Client: A phenylalanine on one of the target's helices stands out at this site. The target is a transporter from Casimicrobium huifangae, possibly just one domain: MAWLSANAAAAAEPTETLRNHYNDPFVRVTNAIAACPLPRGPFMTEREAQAEAHPRIERGTTCFMAGKCKEPNAYRYDARIAERAQAAVVDAVRETPALAKSSVWLTVQRRFVFAQGCVGDRRQIAQWEALLRAVPDVEYVSADFAVGSTAKQFQRVPYPVMPTGNAKLP

My starting minibinder, with 80 residues, is: SRKRALEILYMTLSVFLDNTEGSGYSDDELARRFHEVLLGSFSAEDADDVVSGLREAAEGTSMREAMDARAQSLKDELER

Computed backbone of the complex, before any changes:
Amino acid sequence: MAWLSANAAAAAEPTETLRNHYNDPFVRVTNAIAACPLPRGPFMTEREAQAEAHPRIERGTTCFMAGKCKEPNAYRYDARIAERAQAAVVDAVRETPALAKSSVWLTVQRRFVFAQGCVGDRRQIAQWEALLRAVPDVEYVSADFAVGSTAKQFQRVPYPVMPTGNAKLP
Amino acid sequence: SRKRALEILYMTLSVFLDNTEGSGYSDDELARRFHEVLLGSFSAEDADDVVSGLREAAEGTSMREAMDARAQSLKDELER
């Protein structure tokens, strides 16, 4: 009796653990607003990761299919994009120190950059978007910021799709 | 089309390699898991053929190295 019940409980618990199953780059680039909650970012349950396995393959080909990438696997750009985005933030803060008055995390996924966190002034949102869009190989920037500290819980970055007629299976 | 099949195979293999980096899976476990992923896009016959070729290529090295080499070969063909 207990053996079967323990197995059922153990199987359920691993699906509740949040992990970065796909190793999408996730970096904190500023950290001045201590009350800003940590975004969930790319972290997901095993169940969520299994559900994304097939769509992730399909969506990762779109840059190559559009003739915009020489590497057919768009996720292979993400590590370098993350490195260059971090450098771009360092440079931007040096030129505009007010940008450091923020707590910002970046997630990079198939050449999309998702910026989440808290900024000091709503006018900084456009500045963040512009500096990230200028990073080589970035296709799209999504900013989800609160102004100042917040009780907002930043959700997992969506698995983004552009509205497109090419979203059908091959 | 042959090109589309190669694109999907390359993508499937390269995503699998990235997702299993540092996993600690044995060569047999990598092969078994990759076979399951292949069935999402390919027939059982094609999936069997792909995995059989990888097992042959892994003799004297590792499955991960064989998969890396196959991915590079596919990429070279797609860029031709």
């Amino acid at each position: 009796m207990a053996w079967l019940s323990a197995n059922a409980a153990a199987a359920a618990e691993p699906t509740e653990t949040l992990r970065n199953h796909y190793n999408d780059p996730f970096v904190r680039v500023t950290n001045a607003i201590a009350a800003c909650p940590l975004p969930r970012g790319p972290f997901m349950t095993e169940r969520e990761a299994q559900a994304e396995a097939h769509p992730r393959i399909e969506r990762g080909t779109t840059c190559f299919m559009a003739g915009k990438c020489k590497e057919p696997n768009a996720y292979r750009y993400d590590a370098r994009i993350a490195e260059r985005a971090q450098a771009a933030v360092v440079d931007a803060v040096r030129e505009t120190p007010a940008l450091a008055k923020s707590s910002v995390w970046l997630t990079v996924q198939r050449r999309f950059v998702f910026a989440q966190g808290c900024v000091g002034d709503r006018r900084q949102i456009a500045q963040w978007e512009a500096l990230l869009r200028a990073v080589p190989d970035v296709e799209y920037v999504s900013a989800d910021f609160a102004v100042g500290s917040t009780a907002k819980q930043f959700q997992r970055v969506p698995y983004p799709v552009m509205p497109t007629g090419n979203a059908k299976l091959p | 089309s042959r090109k589309r099949a190669l694109e999907i195979l390359y993508m499937t293999l390269s995503v699998f390699l990235d997702n299993t980096e540092g996993s600690g899976y044995s060569d047999d476990e990598l092969a078994r898991r990759f076979h399951e992923v292949l069935l999402g896009s390919f027939s059982a016959e094609d999936a069997d053929d792909v995995v059989s070729g990888l097992r042959e290529a892994a003799e004297g090295t590792s499955m991960r190295e064989a998969m890396d080499a196959r991915a590079q070969s596919l990429k070279d063909e797609l860029e031709r």

Consultant: That is the target's Phe64. Every structure and outcome here is a model's prediction, plausible but untested. Each trial is compared with the parent, the best design so far. Your starting design has no reliable docked position, so it has no contacts to describe.

Client: The first trial is Ser14Gln/Asp18Asn, in the binder's first helix. Is it worth synthesizing for tighter binding?

Consultant: No, it is predicted to bind worse. It lengthens one polar side chain and neutralizes another, but still finds no clear placement.

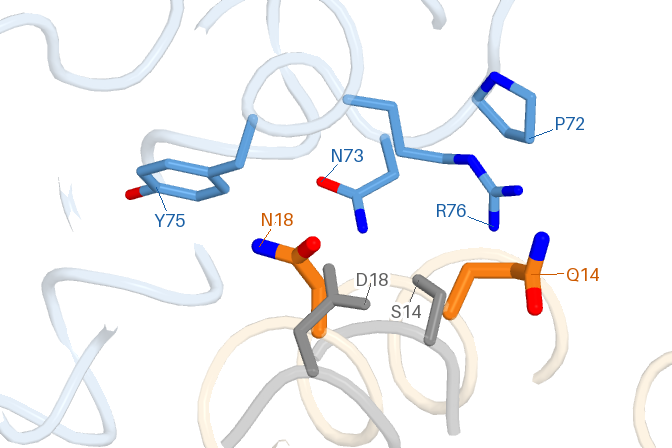
Ser14Gln/Asp18Asn near target Pro72, Asn73 and Arg76, with old side chains gray, new ones orange and target residues blue. The close-ups each come from a single predicted structure, whose polar contacts are dashed; a bond that most other predictions lack is treated as absent in the text.

Client: Is binding lost with Tyr10Ser/Ser14Glu/Val37Met, which extends to the second helix?

Consultant: Yes, predicted binding declines. An aromatic ring goes and an acid arrives, but without a dependable pose I cannot assign a cause.

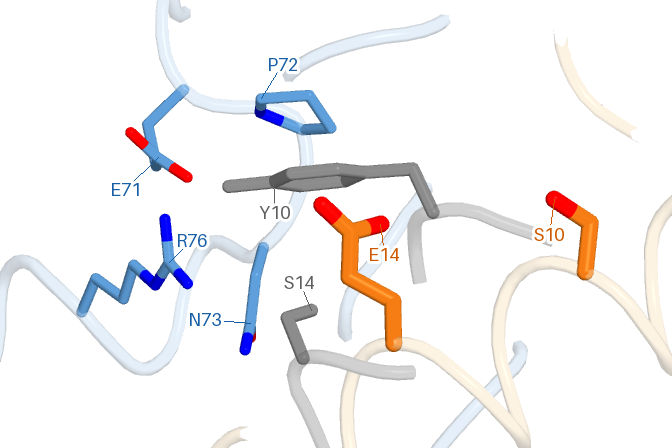
Tyr10Ser and Ser14Glu near target Glu71, Pro72 and Arg76.

Client: Would Gly24Pro/Arg55Asp, in a loop and the third helix, change binding?

Consultant: Yes, it is expected to bind more weakly. Proline restricts the loop and aspartate reverses a charge, while the docking stays uncertain.

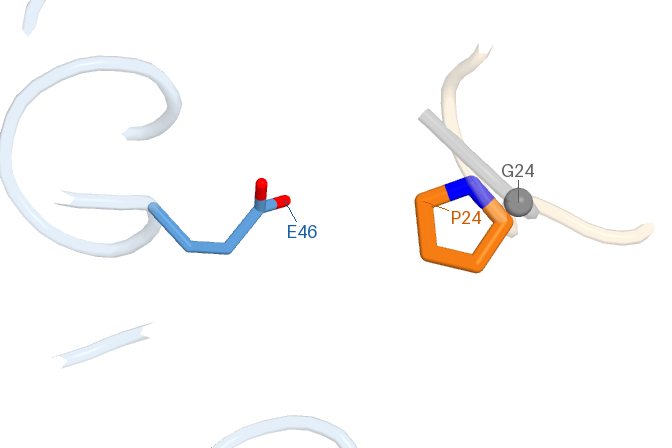
Gly24Pro near target Glu46, with the old binder overlaid on the new pose.

Client: Would Tyr10Leu/Asp18Gln/Leu78Ala, in the first and fourth helices, outcompete the parent?

Consultant: No, the prediction is that it would lose. No convincing interface emerges to explain why.

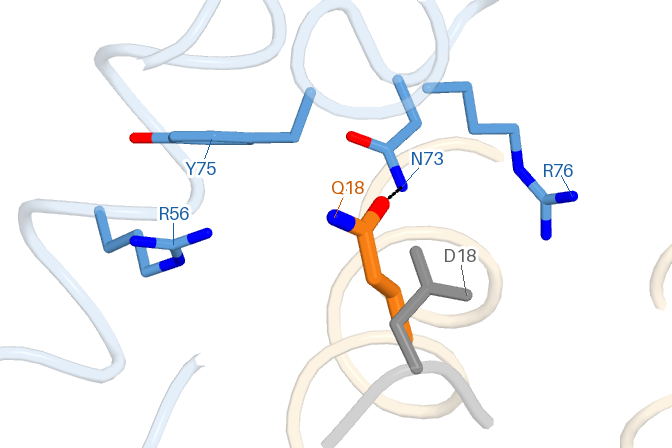
Asp18Gln near target Arg56, Asn73 and Arg76.

Client: Is Met11Ile/Ser14Asp, both in the first helix, worth making?

Consultant: No, it is predicted to bind worse, and the pose remains unresolved. Branched isoleucine and aspartate generally suit helices less than methionine does, though that is only a possible factor.

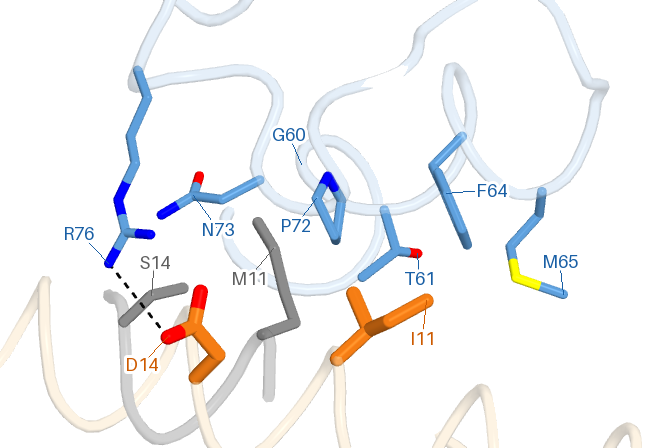
Met11Ile/Ser14Asp near target Thr61, Phe64 and Pro72.

Client: Does Arg4Gln/Asn19Pro/Lys75Phe, in the first and fourth helices, cost any binding?

Consultant: Yes, modelled binding drops, again without a settled pose. Proline lacks a backbone hydrogen-bond donor and might disturb the first helix.

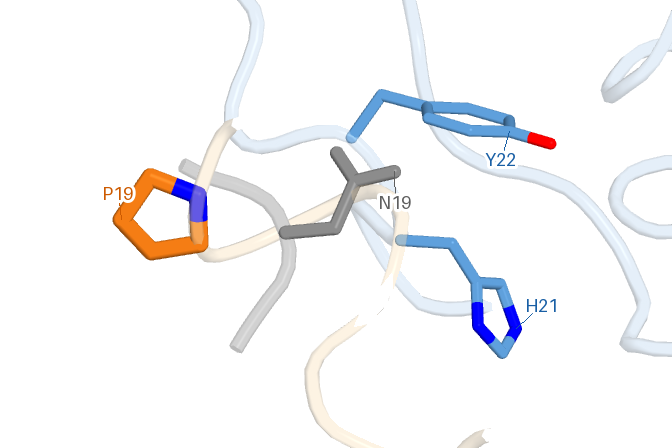
Asn19Pro near target His21 and Tyr22.

Client: Would Arg4Tyr/Lys75Met/Glu79Pro, near the binder's two ends, bind any differently?

Consultant: Essentially no differently, by prediction, so the parent stays. Contacts do appear: Tyr4 rests on the target's Met65 and Ala167, Met75 meets its Pro72, and Pro79 grazes its Phe64. Reaching these nonpolar residues is apparently not enough.

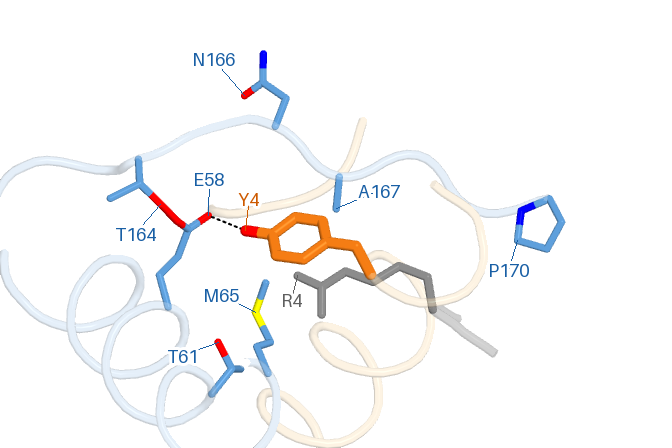
Arg4Tyr near target Met65 and Ala167.

Client: Could Tyr10Phe/Met11Ile/Ala69Asp, in the first and fourth helices, beat the parent to the target?

Consultant: No, it is expected to lose. With no trustworthy pose, the cause is unclear.

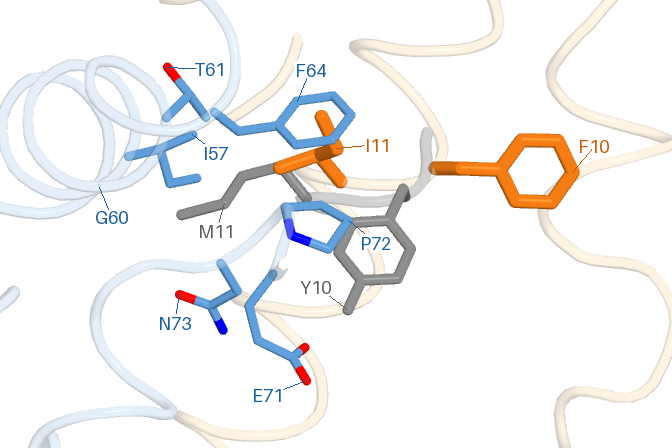
Tyr10Phe and Met11Ile near target Thr61, Phe64 and Pro72.

Client: Is Tyr10Trp/Met11Ser/Asp68Glu, in those same helices, worth synthesizing?

Consultant: Yes, it is predicted to bind far better and becomes the parent. Trp10 lies against the target's Phe64 and Pro72. Ser11 nestles among Thr61, Phe64 and Pro72, hydrogen-bonding to the proline's backbone. Binder Glu68 makes no lasting contact. A broad ring beside a small residue may let the helix sit close, although no swap is isolated.

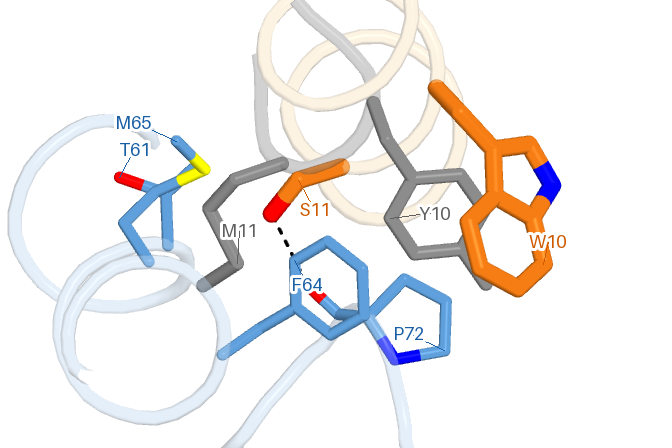
Tyr10Trp and Met11Ser with target Thr61, Phe64 and Pro72, the old binder overlaid on the new pose.

Client: Is binding lost with Thr12Lys/Asn19Asp? Thr12 brushes the target's Ile57 and Thr61, while Asn19 lies on its Tyr22 and hydrogen-bonds to its Arg56.

Consultant: Yes, predicted binding falls sharply and the pose becomes unreliable. The contacts do not explain it, since an acid beside arginine looks reasonable.

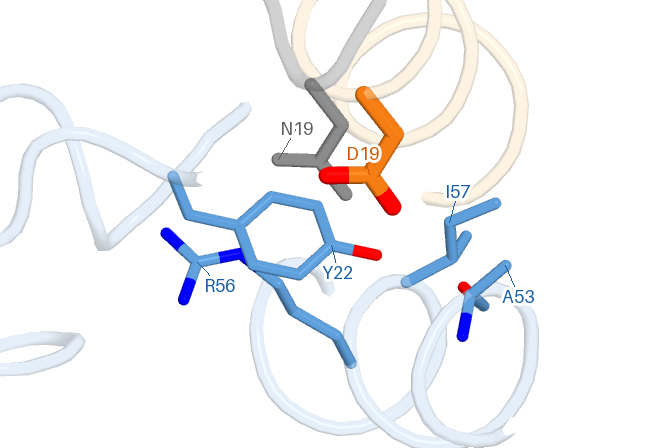
Asn19Asp near target Tyr22 and Arg56, with the variant overlaid on the parent's pose.

Client: Would Ser14Glu/Glu36His make a difference? Ser14 sits against the target's Pro72, and Glu36, in the second helix, skims its His54.

Consultant: Yes, it is expected to bind far more weakly, with no clear placement. Glutamate may fit poorly against the proline ring, but the histidine could also be responsible.

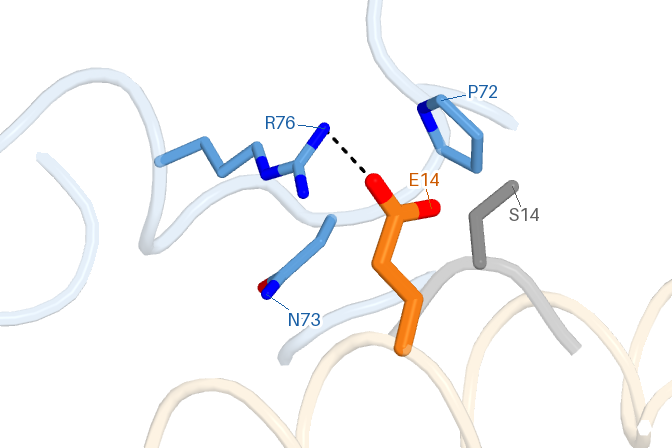
Ser14Glu near target Pro72, Asn73 and Arg76.

Client: Would Ser11Ala/Asn19Asp/Glu36Gly outcompete the parent? Ser11 holds that bond to the target's Pro72, Asn19 meets its Tyr22 and Arg56, and Glu36 is just within reach of its His54.

Consultant: Plausibly not; they look evenly matched in the prediction, and the parent stays. Ala11 keeps the packing without the hydrogen bond, Asp19 forms a salt bridge with Arg56, and Gly36 lets go of His54. Binder Ala5, Ile8 and Phe42 also reach target Leu169. Gains and losses may cancel, as glycine tends to loosen helices.

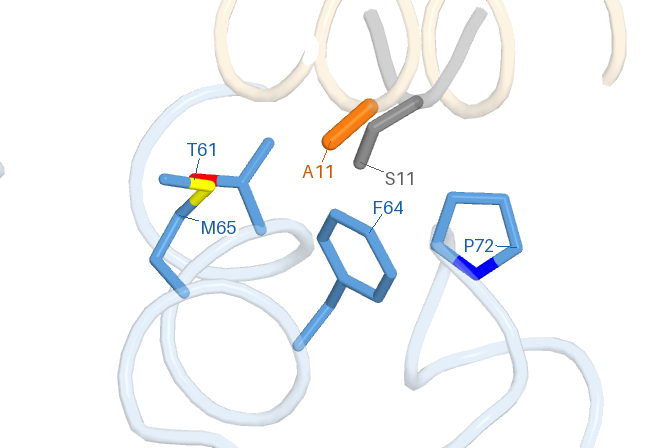
Ser11Ala with target Thr61, Phe64 and Pro72.

Client: Should I make Glu7Leu/Phe16Tyr/Asp18Ala? Glu7 lies on the target's Phe64 and Met65, and Phe16 on its Ile57. Asp18 hydrogen-bonds to its Asn73 and forms a salt bridge with its Arg76.

Consultant: No, it is predicted to bind much worse. Leu7 and Tyr16 keep the same partners, but Ala18 merely grazes Asn73. The binder shifts, picking up target Ala167, Leu169 and Pro170. Losing the aspartate's polar anchoring is a likely cause, though not an isolated one.

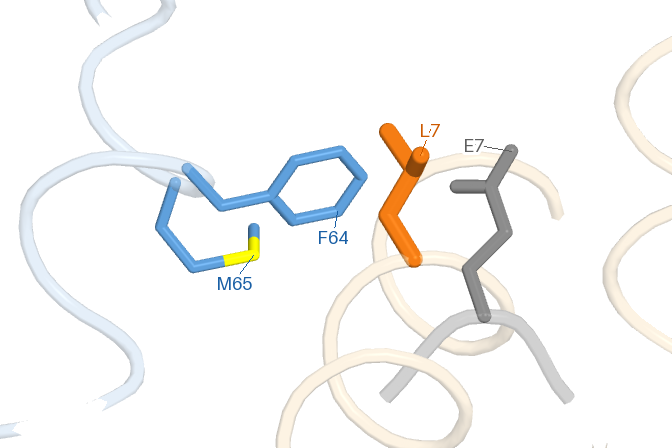
Glu7Leu with target Phe64 and Met65, the old binder overlaid on the new pose.

Client: Does binding suffer with Ser11Trp/Ser14Asp/Val15Tyr? Both serines touch the target's Pro72, and Val15 sits among its Ile57, Gly60, Asn73 and Tyr75.

Consultant: Yes, modelled binding drops steeply, and no reliable pose remains. Large rings at two closely packed positions probably hold the helix off the target, and the added acid may contribute.

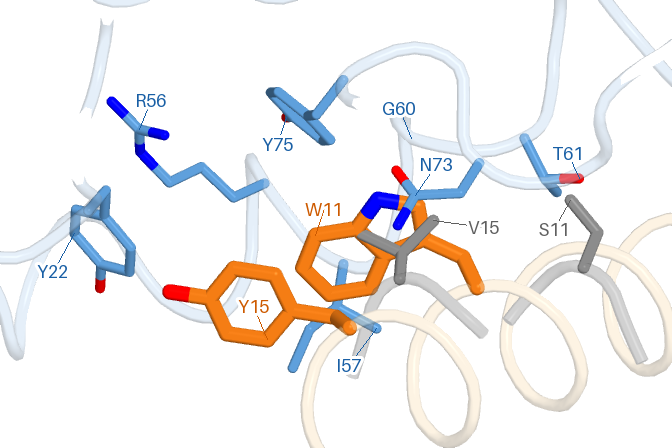
Ser11Trp and Val15Tyr near target Ile57, Gly60, Thr61 and Tyr75.

Client: Would Tyr25Phe/Glu36Ile/Val37Ala bind differently? Loop residue Tyr25 and Glu36 lightly touch the target's Gln50 and His54, respectively, and Val37 leans on its His54 and Ile57.

Consultant: Yes, far more weakly in the prediction, with the docking now uncertain. Shrinking valine may remove the second helix's support on Ile57, but the other swaps cloud that inference.

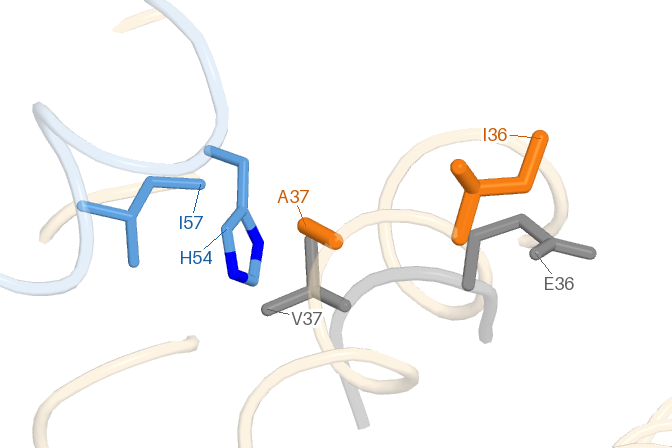
Glu36Ile and Val37Ala near target His54 and Ile57.

Client: Would Ser11Ala/Thr12Lys win against the parent? Ser11 contacts the target's Thr61, Phe64 and Pro72, while Thr12 only brushes its Ile57 and Thr61.

Consultant: Yes, it is expected to, and it becomes the parent. Ala11 retains those neighbors, and Lys12 forms a salt bridge with target Glu58. Alanine favors helices and seems not to need serine's hydrogen bond. Lys12 also featured in a large predicted loss, so its value appears to depend on context.

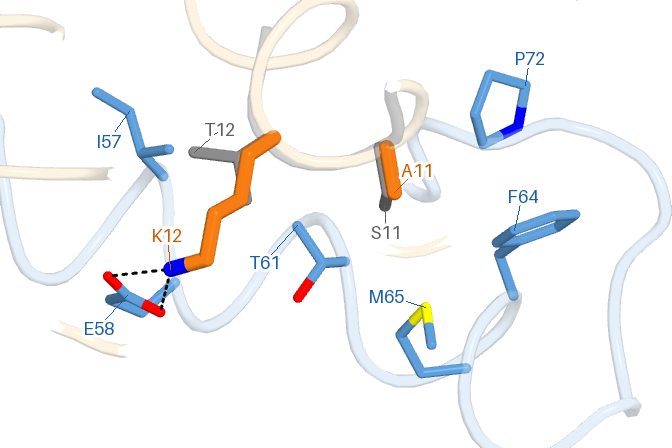
Ser11Ala/Thr12Lys with target Glu58, Thr61, Phe64 and Pro72.

Client: Is Asn19Asp/Arg70Tyr worth synthesizing? Asn19 now rests on the target's Tyr22 and Arg56, and Arg70, in the fourth helix, has no regular partner.

Consultant: Yes, it is predicted to bind better, and both swaps carry forward. Asp19 keeps that packing and adds a salt bridge to Arg56, while Tyr70 makes no consistent contact. Charge pairing is the likelier explanation. Yet Lys12 with Asp19 fared badly when Ser11 and Arg70 were present, so the charges alone cannot account for it.

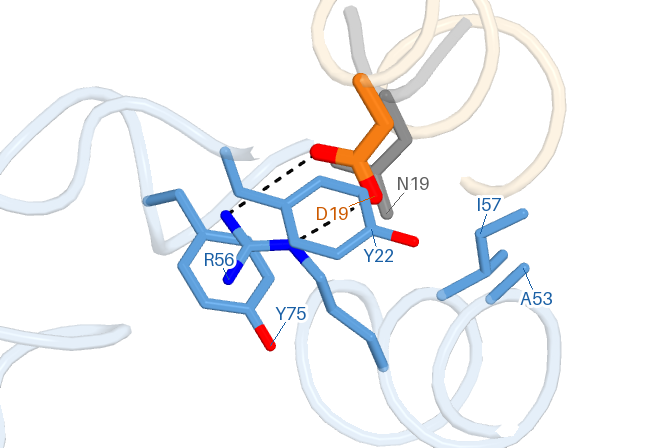
Asn19Asp with target Tyr22 and Arg56.

Client: Is binding lost with Tyr25His/Glu36Ala? Tyr25 now has no stable target contact, and Glu36 presses against the target's His54.

Consultant: Yes, predicted binding declines. His25 finds no partner either, and Ala36 hardly reaches His54. The shorter side chain probably gives up useful contact, though the loop swap could matter too.

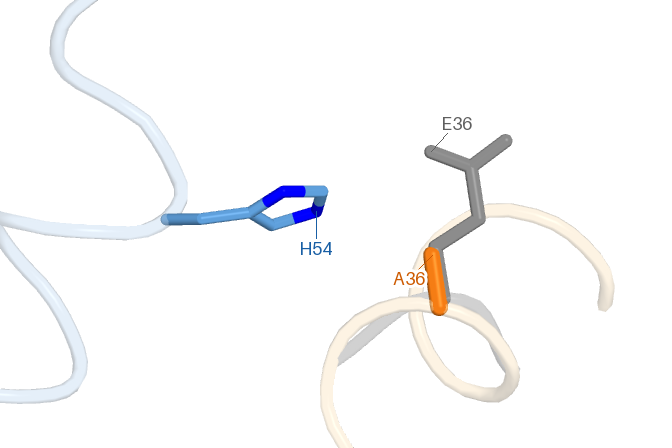
Glu36Ala beside target His54.

Client: Which design comes out best overall?

Consultant: The one carrying Tyr10Trp/Met11Ala/Thr12Lys/Asn19Asp/Asp68Glu/Arg70Tyr. It is predicted to bind far better than the start, with a confidently modelled interface: SRKRALEILWAKLSVFLDDTEGSGYSDDELARRFHEVLLGSFSAEDADDVVSGLREAAEGTSMREAMEAYAQSLKDELER

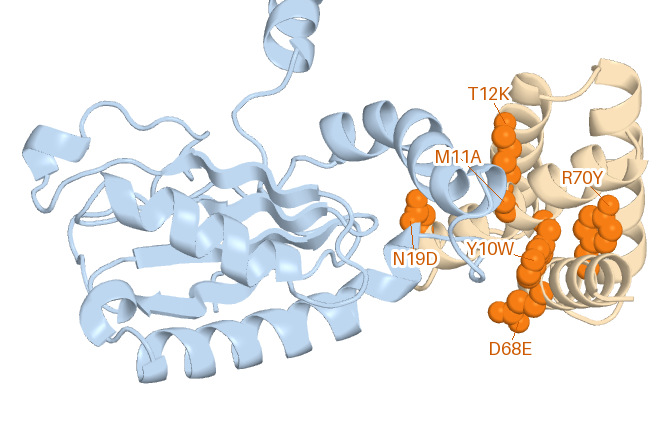
The final complex, with the target pale blue, the binder pale orange and side chains that differ from the start as orange spheres.

Client: What does this target want from a binder?

Consultant: The predictions favor one helix lying close along the site. It carries a broad aromatic, Trp10, against the target's Phe64 and Pro72, with small side chains at 11 and 14 and a compact nonpolar Val15. Binder Arg4, Glu7 and Ile8 cover target Met65, with Arg4 also hydrogen-bonding to its backbone.

Further along, acids are favored: Asp18 for the target's Asn73 and Arg76, and Asp19 for its Arg56. Binder Lys12, Phe16 and Val37 gather around target Ile57, and Glu36 supplies the length to reach His54. Lys12's salt bridge to Glu58 is absent from the final model, so I would not rely on it.

The predictions argue against bulky rings at 11 and 15, acids at 14, removing the charge at 18, and trimming 36 or 37. Every trial combines swaps, so these are preferences inferred from combinations.